Recognition of an XRE family regulator by a nanobody

The target was an XRE family transcriptional regulator from Macrococcus, or one domain of it: MDNAQIMAAIKYHRENLGYTSSEVADAIGYDVSKYSRLENNKQPILGSEMVSIAQLFNMTLDELIHIPTRKR

The binder was a nanobody with the starting sequence: EVQLQASGGGLVQPGGSLRLSCAASGITVSDARMSWYRQAPGKQREVVATINTDGSTNYQDSVEGRFTISRDMAKNTVYLQMNSLKPEDTAVYFCNAIIIGGGILNYWGQGTQVTVSS

Predicted starting complex, target first:
């Protein structure tokens, strides 16, 4: 599983939960432009960043990195 | 000390209604993203309803139209009005508060049992 797949899943969950990019950025100590670079694959995500986002979303890391298949 | 006190659970027949309450102390509910979660035996905990700091709401598809999340600023309390209850709604319901401000503050209340059975 590569960084682009991880960020696609994180973006899916962020949007499904109704968080803005600014809220996620603030939660992990970044400005929104730095978070935008992560979400748009301009910079790889760190393990510590994934942990913080998982805590924000009330998800395990396994849930965070996978898009649910319930539509199929 | 932050406390979230969930109450209002009970036994109800299918088609019935319950209102859950989450009384908060140590935080102000309008400063937090407030959510109700539920967990049925043998299942993963799931988010049911959320009210954001700006007052906007989000619902799980299976409860939309039946459940309503609201808050009372004067009582510092969040509610979940549950109508048209089904056996599938049987679970322990938990109140959650998330506050973002250069980090994450994440608080959970004790669960309250909701049982929908004839």
């Amino acid at each position: 599983m590569d960084n682009a797949q991880i960020m696609a899943a994180i973006k899916y969950h962020r949007e499904n939960l109704g968080y803005t990019s600014s809220e996620v950025a603030d939660a992990i100590g970044y400005d929104v432009s730095k978070y935008s670079r992560l979400e748009n694959n301009k910079q790889p995500i760190l393990g510590s960043e994934m942990v913080s986002i998982a805590q924000l979303f009330n998800m395990t890391l396994d849930e965070l990195i996978h898009i649910p298949t319930r539509k199929r | 000390e932050v406390q979230l006190q969930a109450s209002g659970g009970g036994l109800v027949q299918p088609g019935g209604s319950l209102r859950l309450s989450c009384a908060a102390s140590g935080i102000t509910v309008s400063d937090a993203r407030m959510s109700w979660y539920r967990q049925a035996p043998g299942k993963q905990r799931e988010v049911v309803a959320t009210i954001n700091t700006d007052g906007s709401t989000n619902y799980q598809d299976s409860v939309e139209g039946r459940f309503t999340i609201s808050r009372d600023m004067a009582k510092n309390t969040v509610y979940l009005q549950m109508n048209s209850l089904k056996p599938e709604d049987t679970a322990v319901y938990f109140c959650n508060a998330i506050i973002i401000g250069g980090g994450i503050l994440n608080y959970w209340g004790q669960g309250t049992q909701v049982t929908v059975s004839s």

The site comprised helical target residues, including N16, L17, D26, A27, Q55 and L56, and the loop residues G18, Y19 and N58. Three isoleucines of the binder's CDR3 gathered around target L56, while its framework and CDR3 both hydrogen-bonded to target N58. Numbering runs sequentially along each chain, without an antibody scheme.

All structures and binding effects described here, however plausible, were computed and not measured. Each mutation was made in the best binder so far, called the parent.

The first mutation, N106S, shortened a CDR3 asparagine that hydrogen-bonded to target N58 and the backbone of target Q55. When it was introduced, predicted binding weakened. No reliable pose emerged, but serine may have been too short to bridge the two partners.

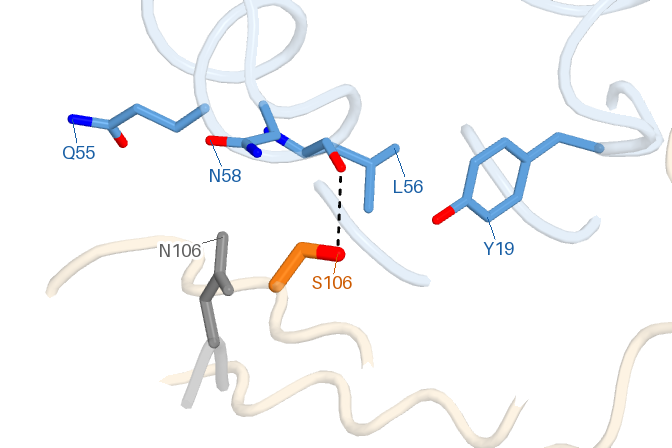
N106S, with the old side chain gray, the new one orange, and target Y19, Q55, L56 and N58 blue. Here and below, any dashes link polar atoms that lie close in one sampled model; the discussion ignores those that don't recur across predictions.

R33W replaced a CDR1 arginine that hydrogen-bonded to the target's L17 backbone and to Y19, against which it also lay. The computed verdict was impaired binding. The complex was poorly defined, perhaps because this parent relied on those bonds to hold its position.

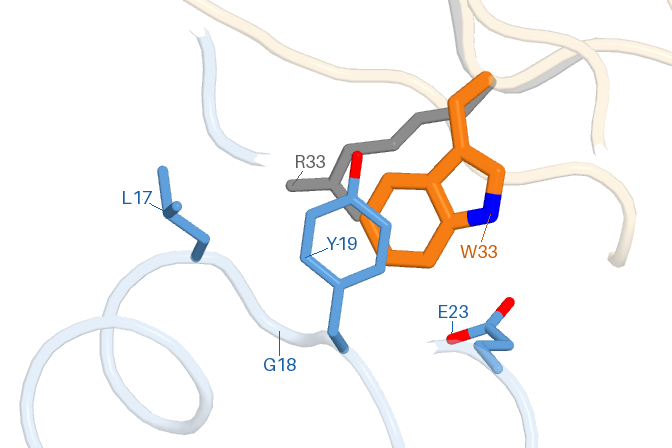
R33W, overlaid on the parent's pose, with target L17, G18, Y19 and E23.

I100T altered a CDR3 isoleucine resting against target D26, A27 and L56. The model suggested lower affinity than before. It could not place the binder with confidence, though a smaller, more polar side chain would plausibly cover A27 and L56 less well.

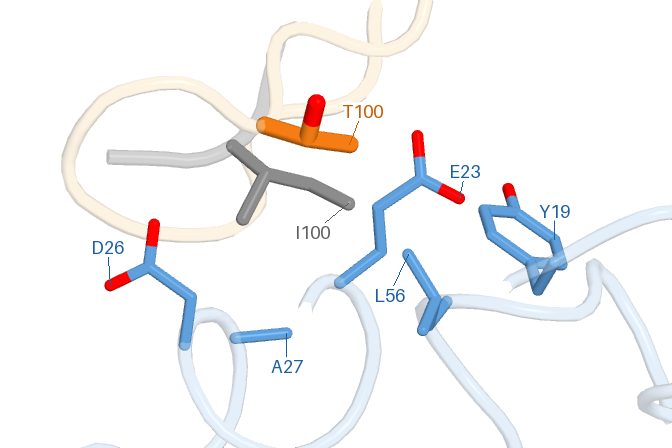
I100T, overlaid on the parent's pose, with target D26, A27 and L56.

N58T changed the binder's own N58, in CDR2, which hydrogen-bonded to the backbone of target N16. The prediction marked this design as probably a worse binder. Its placement was uncertain, and threonine may have lacked the reach to keep the bond.

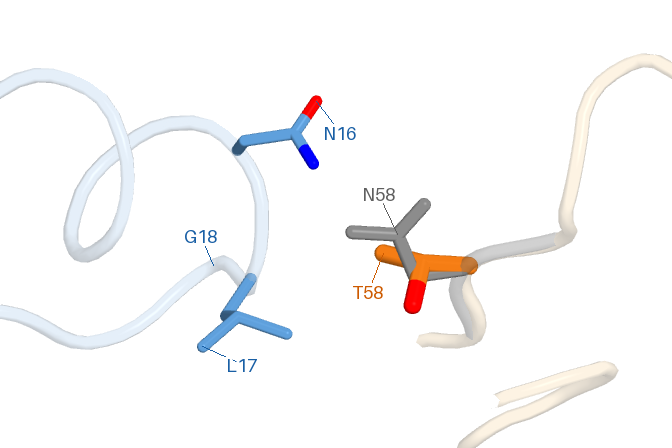
Binder N58T, overlaid on the parent's pose, with target N16, L17 and G18.

N106Y put an aromatic ring in place of the amide that linked target Q55 and N58. As modeled, it appeared to impair binding. No clear arrangement was found, but with both a smaller and a larger residue disfavored, asparagine's bonding geometry probably mattered.

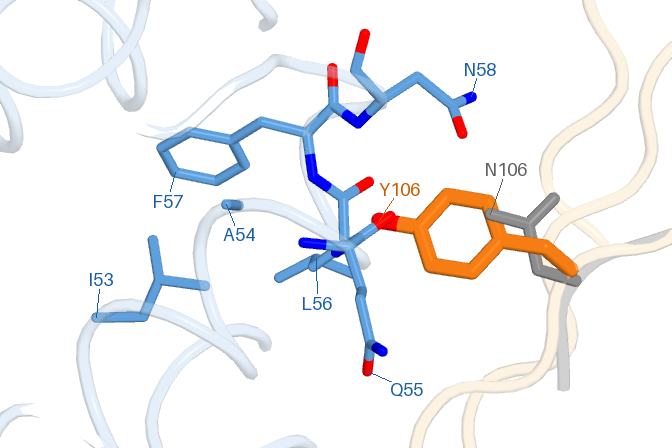
N106Y, overlaid on the parent's pose, with target Q55, L56, F57 and N58.

R33N exchanged the arginine bonded to target L17 and Y19 for a short, neutral amide. When it entered the parent, predicted binding weakened. The pose was unsettled, and polarity without arginine's length was apparently insufficient.

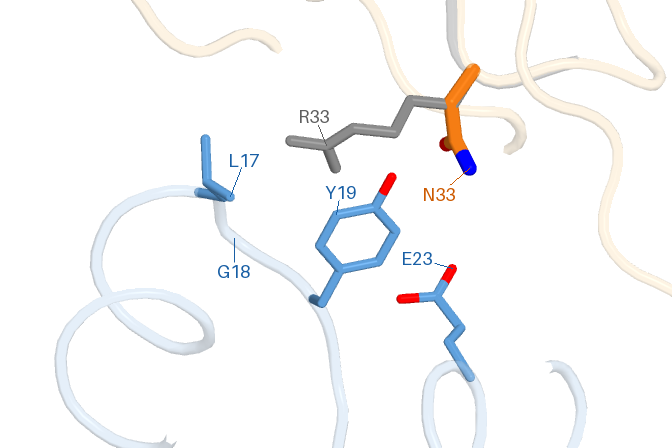
R33N, overlaid on the parent's pose, with target L17, G18, Y19 and E23.

R33G removed altogether the side chain that met target L17 and Y19. The predicted result was impairment. There was no dependable structure to inspect, but glycine presumably left Y19 uncovered and may have loosened CDR1.

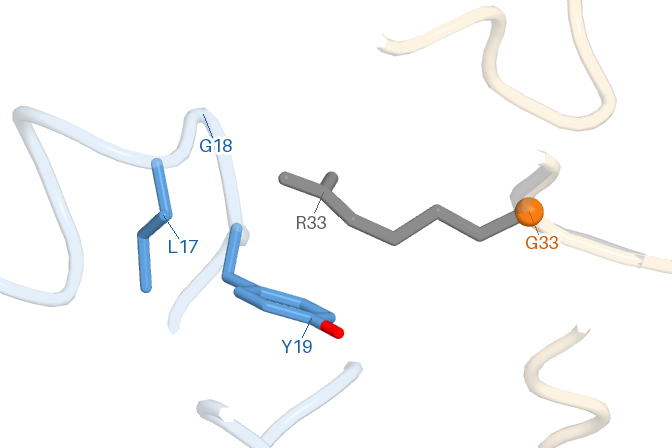
R33G, overlaid on the parent's pose, with target L17, G18 and Y19.

N52S trimmed a CDR2 residue that had no persistent contact with the target. The model suggested much higher affinity, and this design became the parent. Serine made no persistent contact either, so direct interactions did not explain the gain. The smaller residue may have let the neighboring loops settle differently.

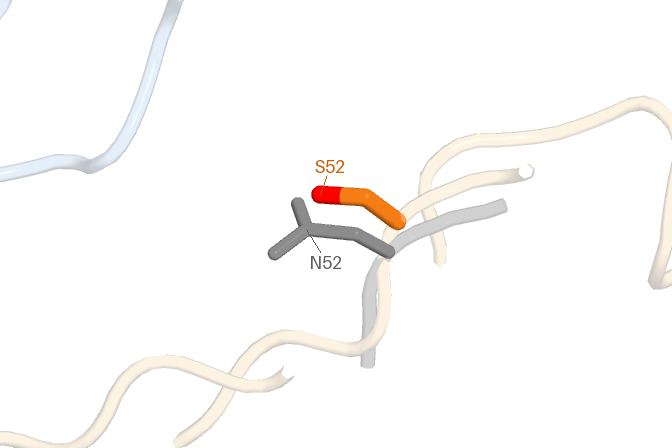
N52S, with no target residue near enough to be drawn.

R33F placed a phenyl ring where the new parent's arginine still hydrogen-bonded to target L17 and Y19. The design was predicted to be a far worse binder. It had no well-defined pose, suggesting that a ring could not make up for the lost bonds in this parent.

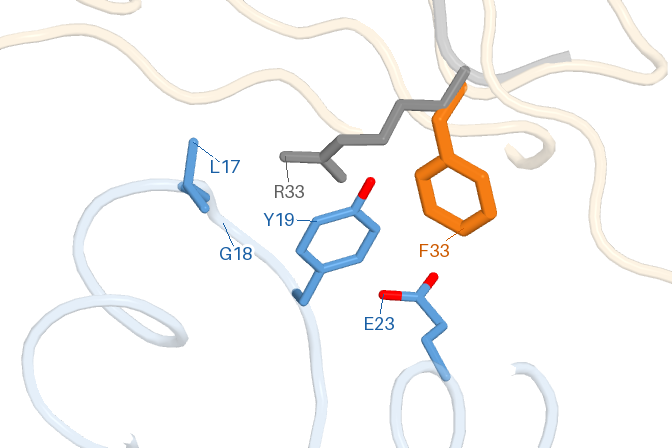
R33F with target L17, G18, Y19 and E23.

I100Y enlarged the isoleucine that now touched target E23, D26, A27 and L56. In the model it appeared to impair binding. Tyrosine kept only the contacts with A27 and L56, and the backbone of binder G102 lost a hydrogen bond to target D26. Taken with threonine, this suggested that isoleucine's shape suited the surface better than a smaller or bulkier group.

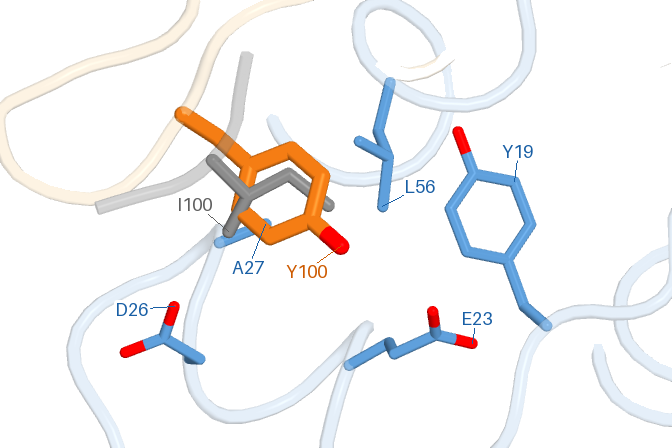
I100Y with target E23, D26, A27 and L56.

N58E made an acid of the binder asparagine that bonded to the target's N16 backbone. When it was introduced, predicted binding fell sharply. The contacts could not be assigned, but glutamate's side chain cannot donate a hydrogen bond to a backbone carbonyl, and it may have carried an unpaired charge into the interface.

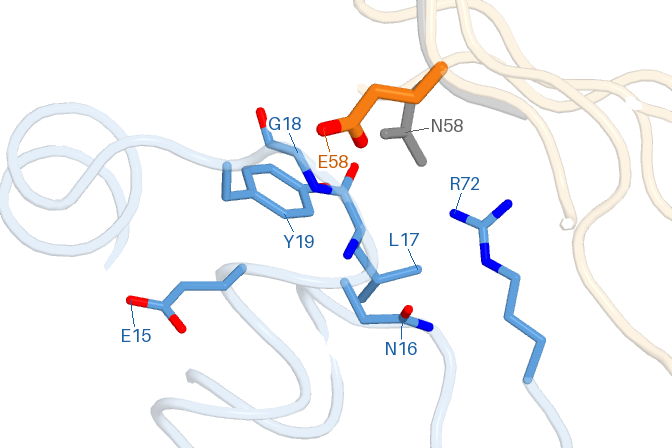
Binder N58E, overlaid on the parent's pose, with target E15, N16, L17 and G18.

I104P replaced a CDR3 isoleucine lying against target A27 and L56. The computed verdict was severe impairment. No trustworthy pose resulted. Proline probably gave up nonpolar contact, and its constrained backbone may also have distorted the loop.

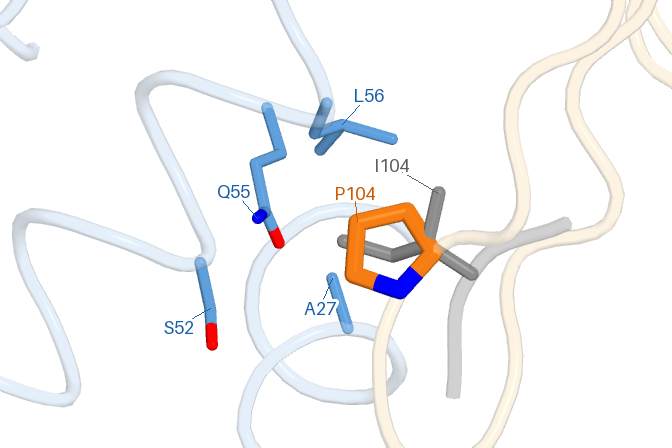
I104P with target A27, S52, Q55 and L56.

G102D added an acidic side chain to the CDR3 glycine whose backbone bonded to target D26. The model suggested that affinity dropped. Aspartate made no lasting target contact, possibly because D26 repelled it or because the turn needed glycine's flexibility.

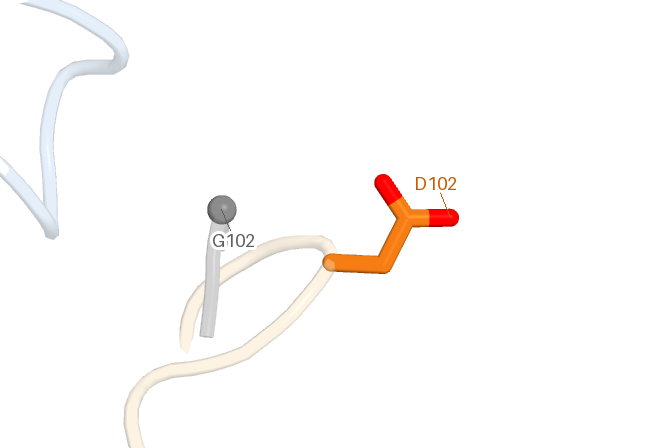
G102D, with the parent overlaid on the new pose and no target residue near enough to be drawn.

R33L offered a branched hydrocarbon in place of the arginine contacting target L17 and Y19. The prediction pointed to a much worse binder. Its position remained unresolved, again consistent with this parent needing polar anchoring near the target's Y19 loop.

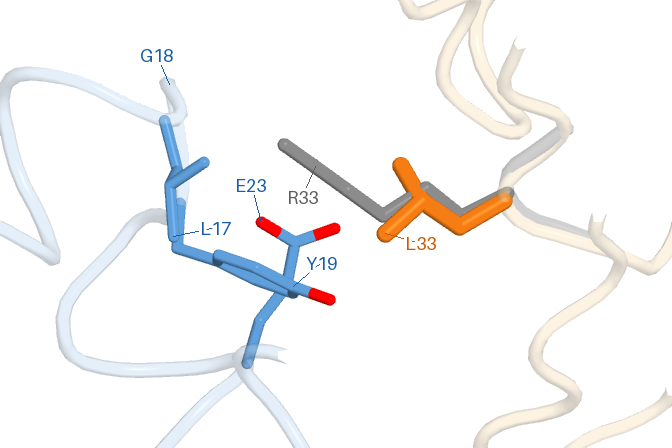
R33L, overlaid on the parent's pose, with target L17, G18, Y19 and E23.

S56R lengthened a CDR2 residue that had no stable contact with the target. As modeled, it appeared to enhance binding, and it was carried forward with N52S. The arginine formed a salt bridge with target E23 and a hydrogen bond to the target's G18 backbone. Binder N58 also came to rest against target L17, while binder G102 lost its bond to target D26. Arginine's reach and charge likely secured enough new contact to outweigh that loss.

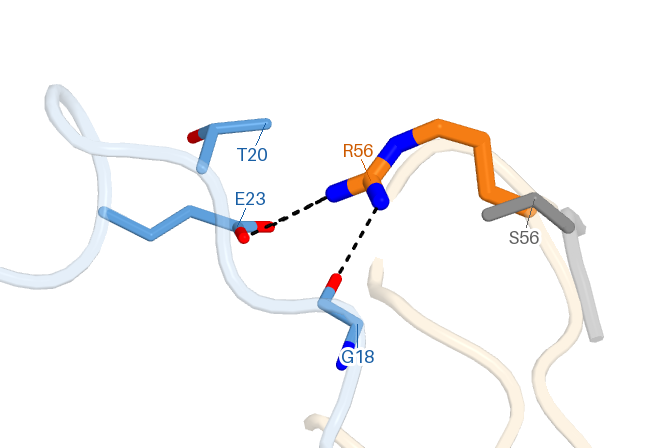
S56R with target G18, T20 and E23.

R33G was then made in this parent, again removing the arginine's contacts with target L17 and Y19. With glycine introduced, predicted binding was greatly weakened. No convincing pose formed, so even with binder R56 present, position 33 seemed to need a side chain.

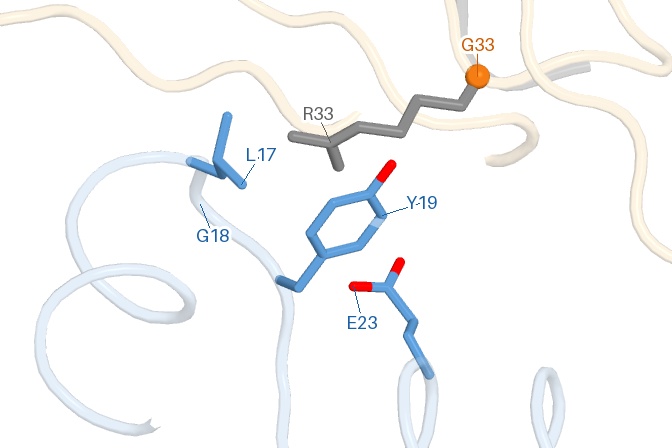
R33G with target L17, G18, Y19 and E23.

R33F was also repeated in this parent, replacing the same arginine bonded to target L17 and Y19. The computed verdict was improvement, and the mutation was kept. Phenylalanine lay against target G18 and Y19, and binder T50 gained a hydrogen bond to the target's L17 backbone, although binder D54 came close to the like charge of target E23. The same mutation had been strongly disfavored before S56R. Binder R56 probably now supplied the polar anchor, freeing position 33 to contribute through packing.

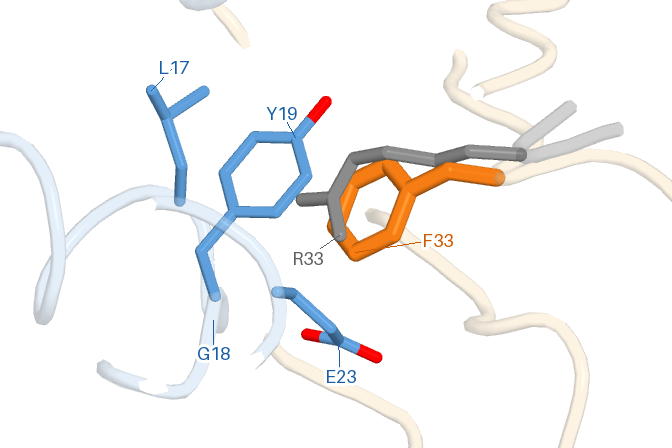
R33F with target L17, G18, Y19 and E23 nearby.

F33Y added a hydroxyl to the ring that covered target G18 and Y19. The model suggested lower affinity than the parent's. Tyrosine retained the contact with Y19 but lost that with G18, perhaps because accommodating the hydroxyl shifted the ring.

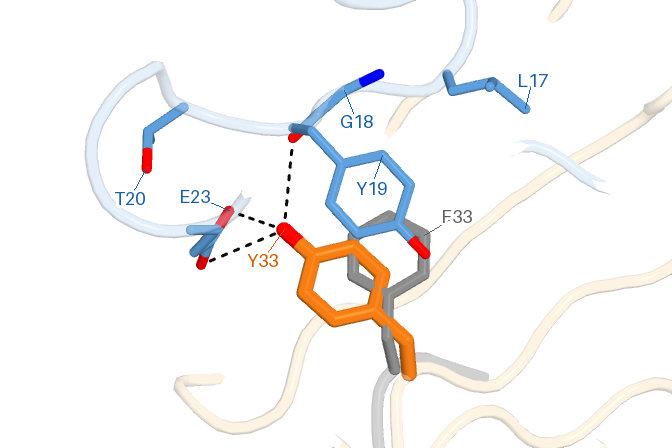
F33Y with target L17, G18, Y19, T20 and E23.

The best design therefore carried N52S, S56R and R33F. It had a confidently modeled interface and was predicted to bind far better than the starting nanobody. Its sequence was: EVQLQASGGGLVQPGGSLRLSCAASGITVSDAFMSWYRQAPGKQREVVATISTDGRTNYQDSVEGRFTISRDMAKNTVYLQMNSLKPEDTAVYFCNAIIIGGGILNYWGQGTQVTVSS

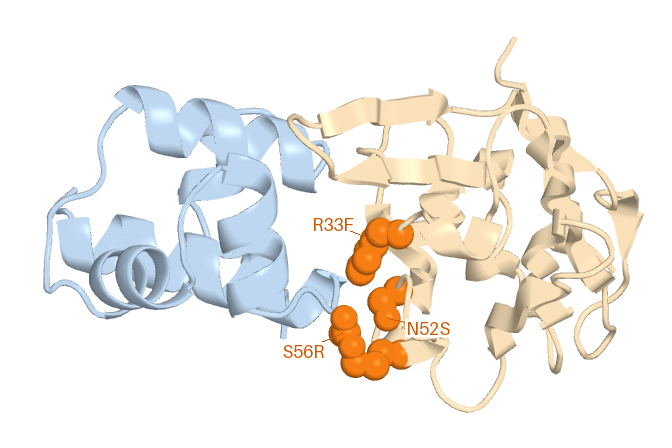
The whole final complex, with the target pale blue, the binder pale orange and the side chains that differ from the start as orange spheres.

The predictions favored a binder that engaged three parts of this target. The patch around target A27 and L56 was covered by the branched nonpolar side chains of binder I98, I100 and I104. Target N58 was held by hydrogen bonds from binder Y37, R45, N96 and N106, with W108 alongside, although of these only N106 was varied. The region from target L17 to E23 was best met by binder arginine at 56, asparagine at 58 and phenylalanine at 33, the last only once R56 was present. Without R56, arginine at 33 outperformed every replacement tried. Serine at binder position 52 was strongly favored despite having no steady contact.

The predictions disfavored replacing the binder's amides at 58 and 106, placing threonine or tyrosine at 100, and introducing proline at 104 or an acid at 102. They also argued against stripping the side chain from position 33 or adding a hydroxyl to its ring.